Mutations in a nanobody designed against a PadR-family protein

The target was the transcription regulator PadR N-terminal domain-containing protein from Candidatus Solincola.

Target sequence, possibly a single domain: MPHGFGADWAQGRGVLKRLLGPAILLLLAEKPQHGYELMGKLKEMGVTQGRDPSVLYRFLRYLERSGMAESTLDDSGSGPARKVYNLTPDGMDMLDMWAANLEEFSSLLEQFKKRYQNLEGEKE

Starting nanobody sequence: EVQLVESGGGLVQAGESLRLSCAASGSISSIDLAGWYRQPPGKQREGVAAILFEDDPLYAESVKGRFAISKANAKNTVYLQMNSLRPEDTAVYYCKVVEDKQKYWGQGTQVTVSS

The two are predicted to dock like this:
């Protein structure tokens, strides 16, 4: 059994893990940002679920390797230079594809919730 | 270095199917992204379909449910199955592979769908 498969499934972390990529792309489409800013916004969205920041930085590395994001050093502020990530045109294409596929996923979740709620009604 | 050669384009009637192939000169089992893009007449290139590192396919809204991307690692080939073709699918179709920030493009293959 792959490590984490059963635990992720039971706690719904697999679903939220699948949303991390699209959420990062969406935030970068809104503006270029530091990794620190991304983490704060992802936490506010509820996508991180308290996970280690290293997951974010591993995914940012993947986005750079795949050409969906790029980074530059920003030393214009006070303090040490930090990476600023920005979405590439290829990354925008990927975000559009993910957005196009979200409707089917949303419909599946709504169907699941309705069927489960019907069971709760039957118990009462 | 990876060289990509597309094939399978042509002229078809609306409602018909085509299968595009993209043959790679090297292994595609370890690439970061494989995808298909298209450039309709007089328009900018747009994304059509992609396979991410873990083989989860994604599609543009305009082709979802009609097109299917796949790859055959043993044949070093990426495919695009295009069903229920429409005149608006007319474009030059390009295969793309990305490996560690290096982008590789095919030469393009013309797909023309007549009404």
């Amino acid at each position: 059994m792959p490590h984490g498969f059963g635990a992720d499934w039971a706690q719904g972390r697999g679903v939220l893990k699948r949303l991390l990529g699209p959420a990062i792309l969406l935030l970068l489409a809104e503006k270029p940002q530091h990794g620190y800013e991304l983490m704060g916004k992802l936490k506010e969205m509820g996508v991180t679920q308290g996970r280690d920041p290293s997951v974010l930085y591993r995914f940012l590395r993947y986005l750079e390797r795949s050409g969906m994001a790029e980074s530059t050093l920003d030393d214009s502020g006070s303090g040490p230079a930090r990476k600023v990530y920005n979405l590439t045109p290829d990354g925008m294409d990927m975000l559009d594809m993910w957005a196009a596929n979200l409707e089917e996923f949303s419909s599946l979740l709504e169907q699941f919730k309705k069927r489960y709620q019907n069971l709760e009604g039957e118990k009462e | 270095e990876v060289q990509l050669v597309e094939s399978g384009g042509g002229l078809v009637q609306a409602g018909e199917s085509l299968r595009l192939s993209c043959a790679a000169s090297g292994s595609i089992s370890s690439i970061d992204l494989a995808g298909w893009y298209r450039q309709p007449p007089g328009k900018q290139r747009e994304g059509v379909a992609a396979i991410l590192f873990e083989d989860d396919p994604l599609y543009a809204e305009s082709v979802k449910g009609r097109f299917a991307i796949s790859k055959a690692n043993a044949k070093n080939t990426v495919y695009l199955q295009m069903n229920s073709l429409r005149p608006e699918d007319t474009a030059v179709y390009y295969c793309k592979v990305v490996e560690d920030k290096q982008k590789y493009w095919g030469q393009g293959t013309q797909v023309t769908v007549s009404s």

All structures and binding outcomes here were predicted by computation, not measured.

Trial 1. Alanine 50 to isoleucine and phenylalanine 53 to tyrosine were tried together in CDR2 (numbering is sequential along each chain); modelled binding rose above that of the starting design. Ala50 had rested against target Met94, and the longer Ile50 reached Met97 as well, a natural pairing of nonpolar side chains. Tyr53 stayed against target Tyr62 but lacked the earlier backbone hydrogen bond. Binder Leu33 also met target Met68, while binder Lys64 stopped packing against target Asn101. Neither mutation could be credited alone. Both entered the parent, the best design so far, on which the next trial was built.

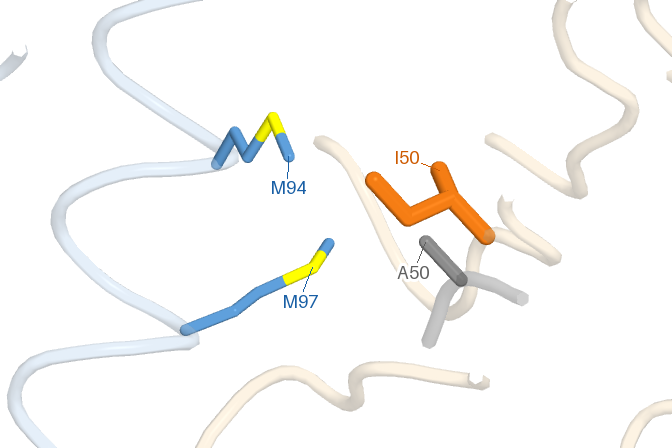
Alanine 50 to isoleucine, with the old side chain gray, the new one orange, and target Met94 and Met97 blue. Each close-up shows one of several predicted models, with close polar atoms joined by dashes; some don't hold up in repeat predictions, and the text doesn't count them.

Trial 2. Carrying leucine 33 to phenylalanine in CDR1, the binder formed a predicted interaction that roughly matched the parent's. Leu33 had touched target Ser66 and the loop residue Met68, whereas the ring touched only Met68. Binder Lys64 also lost its packing against target Glu104. Either hydrophobic side chain apparently suited the methionine, and the parent stayed unchanged.

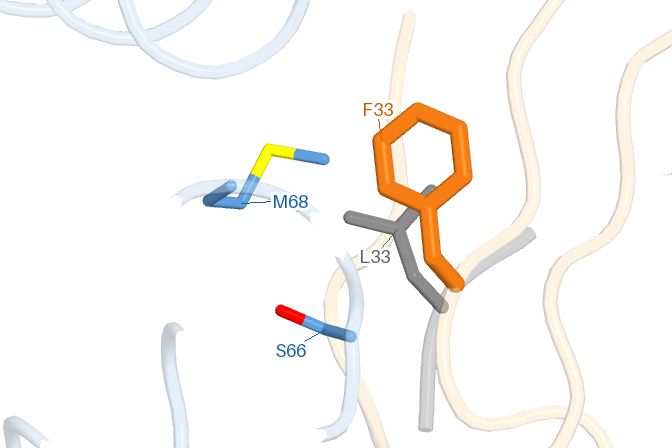
Leucine 33 to phenylalanine, beside target Ser66 and Met68.

Trial 3. Judged against the parent, aspartate 56 to isoleucine in CDR2 improved predicted binding. Neither side chain held a steady contact with the target, so direct contacts did not explain the gain. Nearby, binder Leu52 traded target Tyr62 for Trp98, which suggested that replacing the charge with a nonpolar group had changed how the loop settled. Ile56 was carried forward.

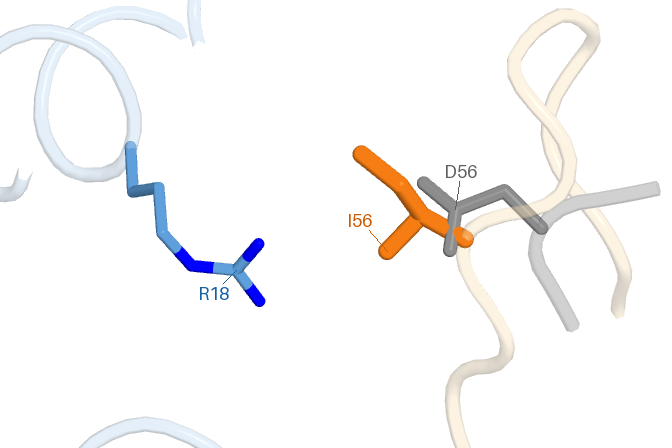
Aspartate 56 to isoleucine, shown with target Arg18.

Trial 4. Leucine 52 to isoleucine in CDR2 was affinity-enhancing in the prediction. Leu52 had lain against target Met94 and Trp98; Ile52 kept both and added Tyr62, while neighbouring binder Tyr53 reached target Phe59. The two side chains are the same size, but isoleucine branches closer to the backbone, so the gain probably came from a better fit to this aromatic and methionine surface. This design became the parent.

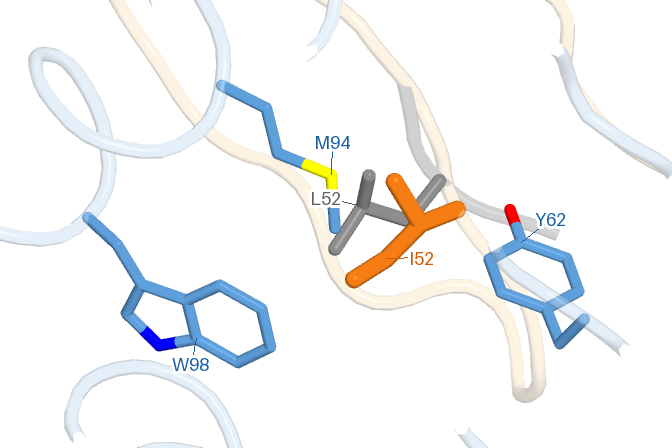
Leucine 52 to isoleucine, among target Tyr62, Met94 and Trp98.

Trial 5. Introducing aspartate 32 to valine and leucine 33 to valine in CDR1, with leucine 58 to phenylalanine in CDR2, sharply lowered predicted affinity. No reliable bound arrangement emerged, leaving only the old contacts to reason from. Asp32 had formed a salt bridge with target Arg65, which valine cannot make. Leu33 had touched target Ser66 and Met68, and Leu58 had nestled against target Met94, Met97 and Trp98. Lost charge, shorter reach or added bulk could each have contributed. None of the mutations was kept.

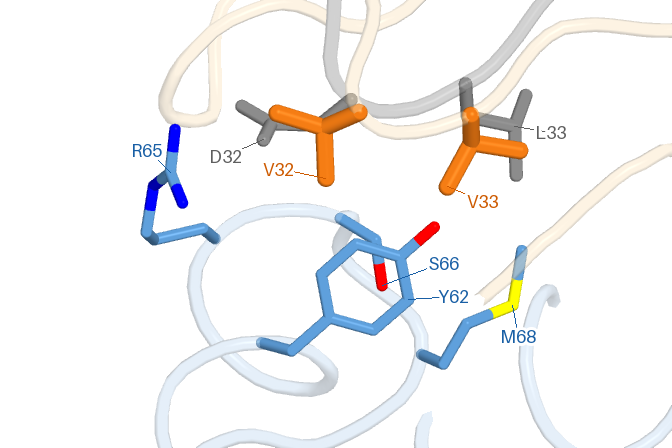
Aspartate 32 to valine and leucine 33 to valine, with target Tyr62, Arg65, Ser66 and Met68.

Trial 6. Leucine 33 to lysine and isoleucine 50 to lysine were tried together; modelled binding dropped steeply. The binder could no longer be placed on the target with confidence. In the parent, Leu33 had lain against target Ser66 and Met68, and Ile50 against target Met94 and Met97. Burying positive charges among methionines was probably costly, although the share of each lysine was unresolved. The parent was retained.

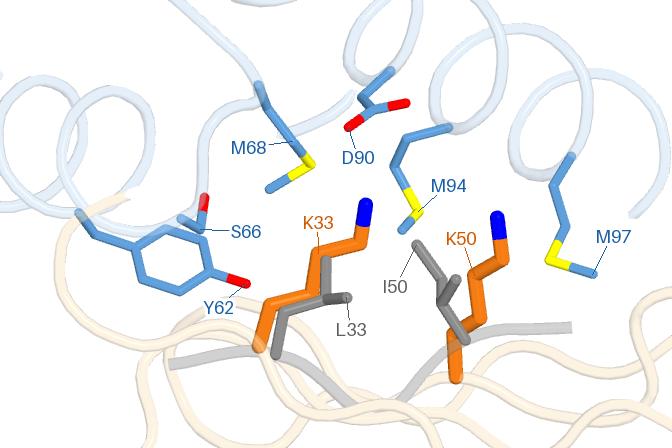
Leucine 33 to lysine and isoleucine 50 to lysine, with target Tyr62, Ser66, Met68, Asp90, Met94 and Met97.

Trial 7. Carrying tyrosine 59 to isoleucine in CDR2, the binder was predicted to hold the target about as well as the parent did. Tyr59 had only grazed target Met97 and Ala100, and Ile59 brushed Met97 and Asn101 just as lightly. The aromatic ring therefore seemed to contribute little that isoleucine could not. The mutation was not adopted.

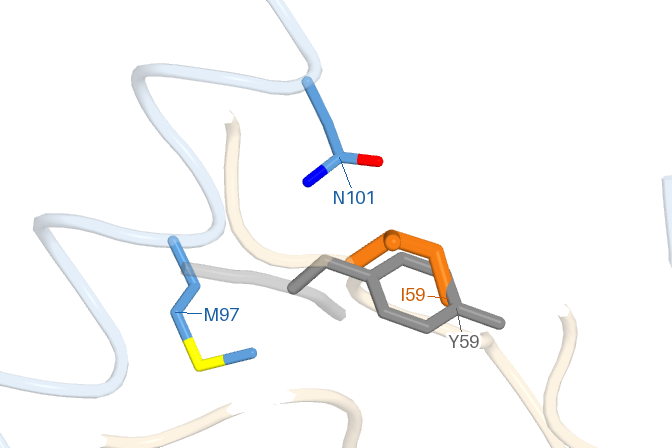
Tyrosine 59 to isoleucine, near target Met97 and Asn101.

Trial 8. Judged against the parent, aspartate 32 to tyrosine diminished predicted binding. Tyr32 preserved the backbone hydrogen bond to target Tyr62 and the packing against Arg65 and Ser66, and it added packing against Tyr62. However, the salt bridge to target Arg65 gave way to a hydrogen bond. The charge pair was apparently worth more than the extra surface of a ring, and Asp32 stayed.

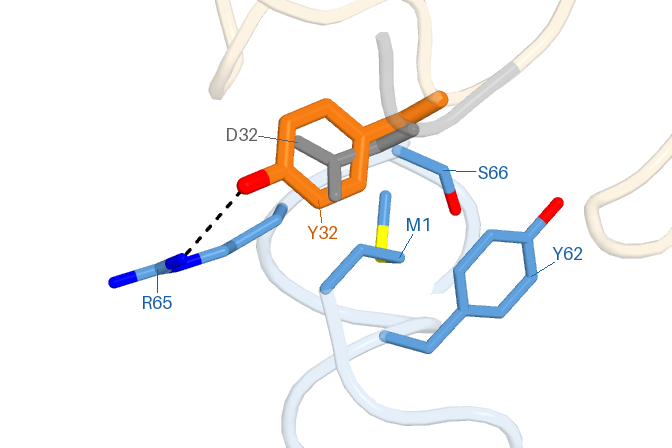
Aspartate 32 to tyrosine, with target Tyr62, Arg65 and Ser66.

Trial 9. Tyrosine 59 to isoleucine, combined with glutamine 102 to valine in CDR3, was computed to be roughly affinity-neutral. Ile59 again made only glancing contact, here with target Met97, Ala100 and Asn101. Binder position 102 had no stable partner on the target as either glutamine or valine. Both side chains seemed peripheral, and the parent stood.

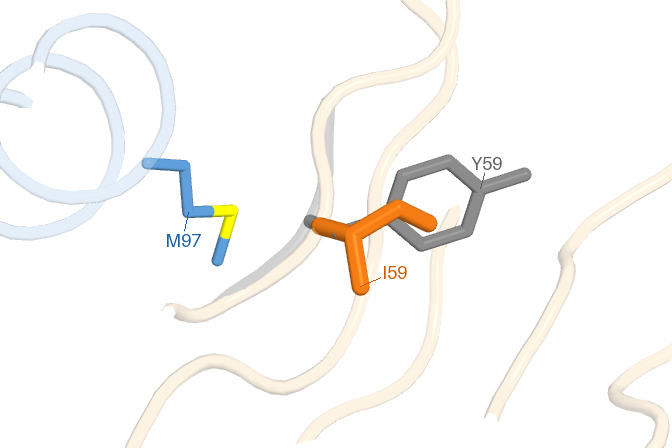
Tyrosine 59 to isoleucine, shown with target Met97.

Trial 10. Introducing serine 29 to alanine and alanine 34 to leucine into CDR1 left predicted affinity about where it was. Neither position engaged the target steadily before or after. Removing a hydroxyl and adding nonpolar bulk thus had no evident partner to affect, a reminder that a residue can belong to a binding loop without joining the interface. Neither mutation was kept.

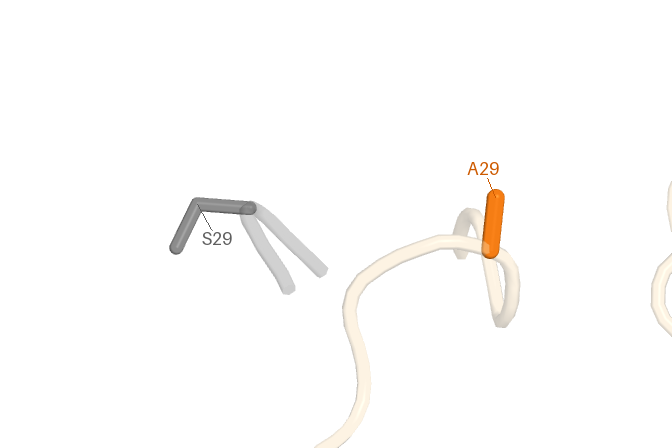
Serine 29 to alanine, with the old binder laid onto the new pose and no target residue close enough to draw.

Trial 11. Leucine 33 to phenylalanine was tried with aspartate 100 to tyrosine in CDR3; modelled binding held about steady. Phe33 again kept target Met68 and gave up Ser66. Tyr100 leaned against target Arg65, which Asp100 had only skimmed in this parent. Elsewhere, binder Leu58 exchanged target Met97 for Asn101, and binder Glu61 left target Ala100. The gains and losses may have cancelled, and the parent was unchanged.

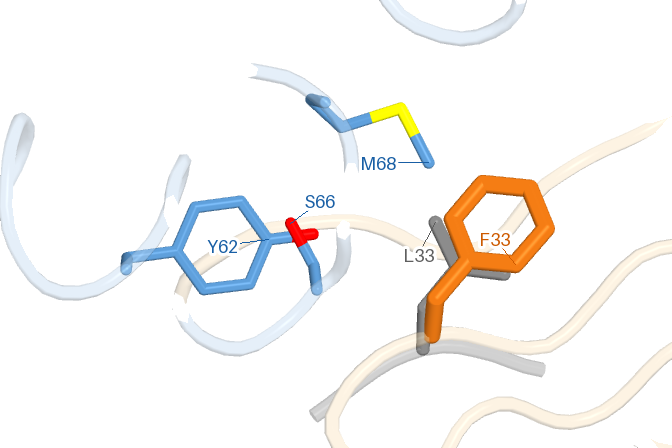
Leucine 33 to phenylalanine, with target Tyr62, Ser66 and Met68.

Trial 12. Carrying leucine 58 to serine, the binder formed a far weaker predicted interaction than the parent. The prediction yielded no dependable complex. Leu58 had covered Met94, Met97 and Trp98 on a target helix, and a small, polar serine presumably could not replace that hydrophobic packing. As a lone mutation, this one pointed directly to the importance of binder position 58, and leucine was retained.

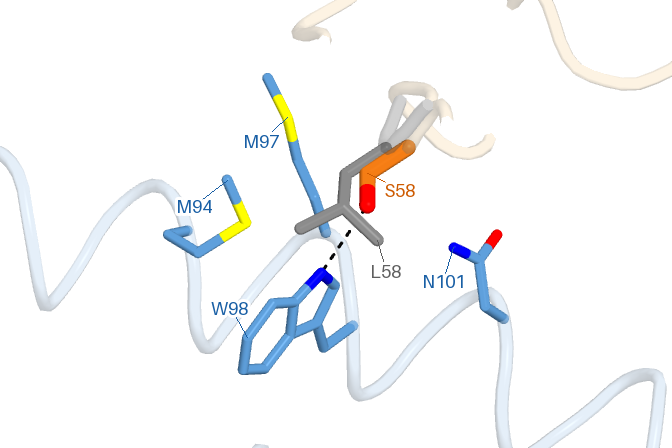
Leucine 58 to serine, facing target Met94, Met97, Trp98 and Asn101.

Trial 13. Judged against the parent, aspartate 32 to asparagine with leucine 58 to glutamate greatly diminished predicted binding. Again the binder's placement was too uncertain to read new contacts. Asparagine removed the charge that had paired with target Arg65, while glutamate put a charge where leucine had met target Met94, Met97 and Trp98. Earlier trials made both plausible causes, but this one could not separate them. Both were discarded.

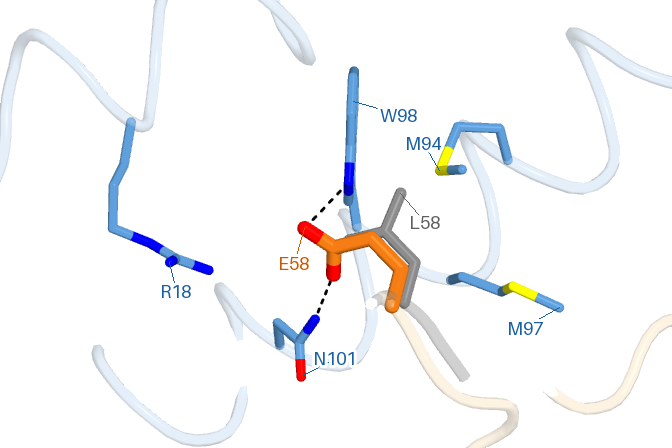
Leucine 58 to glutamate, with target Arg18, Met94, Met97, Trp98 and Asn101.

Trial 14. The combination of leucine 33 to phenylalanine, proline 57 to glutamine and tyrosine 59 to isoleucine was predicted to be affinity-enhancing. Phe33 rested on target Met68, and Gln57 grazed target Lys17 where proline had grazed Asn101. Ile59 made a backbone hydrogen bond to target Asn101. Binder Ile56 gained target Leu16 and Lys17, and binder Leu58 gained Asn101, although binder Ile50 and Glu61 lost target Met94 and Ala100, respectively. Since Phe33 and Ile59 had each been neutral alone, removing the rigid proline may have let CDR2 settle better, but that mutation was never isolated. All three were carried forward.

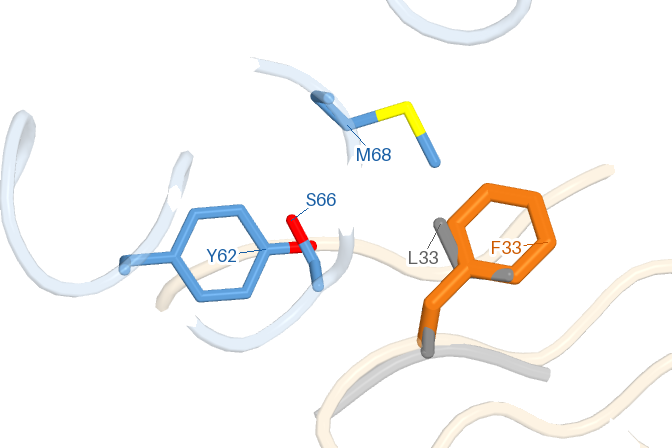
Leucine 33 to phenylalanine, near target Tyr62, Ser66 and Met68.

Trial 15. Introducing leucine 58 to tryptophan greatly lowered predicted affinity. Trp58 kept target Met97, Trp98 and Asn101, added Met94, and hydrogen-bonded to the backbone of Met97. Yet the binder shifted. Despite new packing by its residues 33, 50 and 52, its Asp32 lost the backbone hydrogen bond to target Tyr62 and the contact with Ser66, and its Phe33 left target Met68. The large indole seemed to gain local contacts at the expense of the fit of CDR1. Leu58 remained.

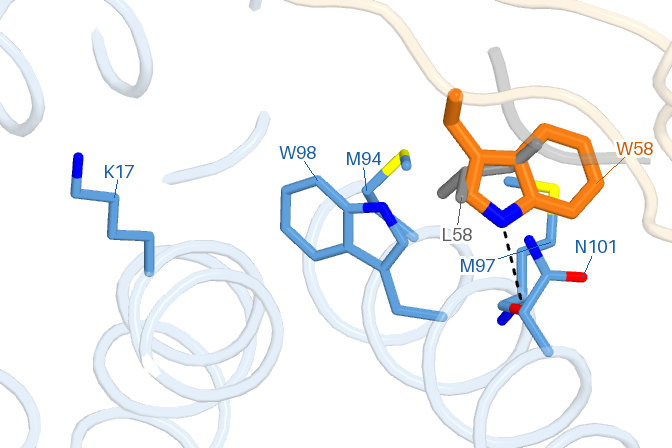
Leucine 58 to tryptophan, with target Lys17, Met94, Met97, Trp98 and Asn101.

Trial 16. Phenylalanine 33 to tryptophan was tried; modelled binding dropped. Phe33 had touched only target Met68, whereas Trp33 also reached Ser66 and Met94 and hydrogen-bonded to the Ser66 backbone. Binder Ile50 regained target Met94, and binder Glu54 formed a salt bridge with target Arg13. In CDR3, however, Asp100 lost its salt bridge and packing with target Arg65, and Lys101 lost target Glu64. Those losses apparently outweighed the gains, and Phe33 was kept.

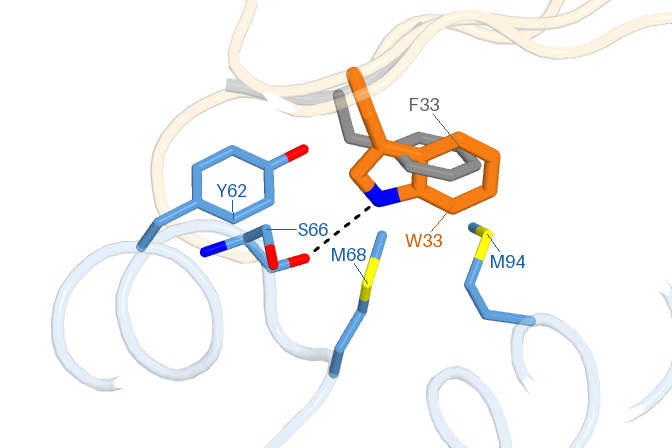
Phenylalanine 33 to tryptophan, among target Tyr62, Ser66, Met68 and Met94.

Trial 17. Carrying tyrosine 53 to alanine and glutamate 54 to lysine in CDR2, the binder formed a weaker predicted interaction than the parent. Tyr53 had packed against target Leu16, Phe59 and Tyr62; alanine preserved only its backbone hydrogen bond to Tyr62. Glu54 had lightly brushed target Arg13 and Leu16, and Lys54 found no steady partner. Loss of the ring was a likely cause, though placing a positive charge near an arginine may also have mattered. Neither mutation was adopted.

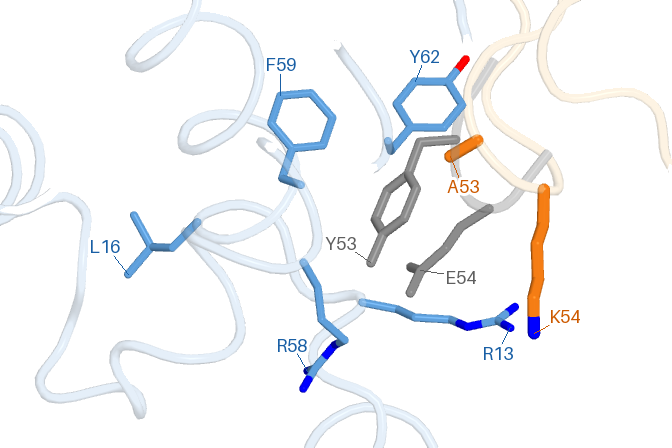
Tyrosine 53 to alanine and glutamate 54 to lysine, with target Arg13, Leu16, Arg58, Phe59 and Tyr62.

The best design overall came from trial 14 and differed from the start by Phe33, Ile50, Ile52, Tyr53, Ile56, Gln57 and Ile59. Its predicted binding was far better than that of the starting design, and its interface was modelled with moderate confidence.

Final nanobody sequence: EVQLVESGGGLVQAGESLRLSCAASGSISSIDFAGWYRQPPGKQREGVAIIIYEDIQLIAESVKGRFAISKANAKNTVYLQMNSLRPEDTAVYYCKVVEDKQKYWGQGTQVTVSS

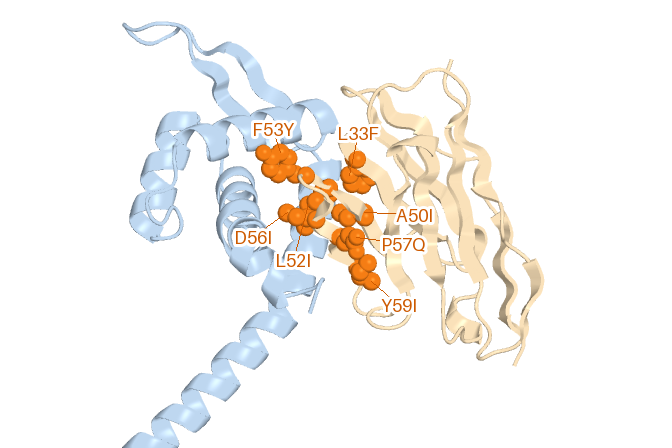
The whole final complex, with the target pale blue, the binder pale orange, and side chains that differ from the start as orange spheres.

The predictions favored a binder that laid a well-fitted hydrophobic CDR2 across the target's helices. Binder Ile50, Ile52 and Leu58 between them covered target Tyr62, Met94, Met97 and Trp98. The ring of binder Tyr53 met target Leu16, Phe59 and Tyr62, and binder Ile56 lay against target Leu16, Lys17 and Trp98. In CDR1, either leucine or phenylalanine at position 33 suited target Met68.

Around this core, the favored design paired opposite charges: binder Asp32 and Asp100 with target Arg65, binder Lys96 and Lys103 with target Asp90, and binder Lys64 with target Glu104. Among these, only Asp32 was mutated alone, and the prediction preferred the acid to tyrosine.

The predictions argued against serine or tryptophan at binder position 58 and against tryptophan at 33. Less directly, because they came from combined mutations, they also argued against charges at 33, 50 or 58 and against removing the ring at 53. On this target they favored side chains that fitted their own site and left the other loops in place, even over larger ones that made more contacts.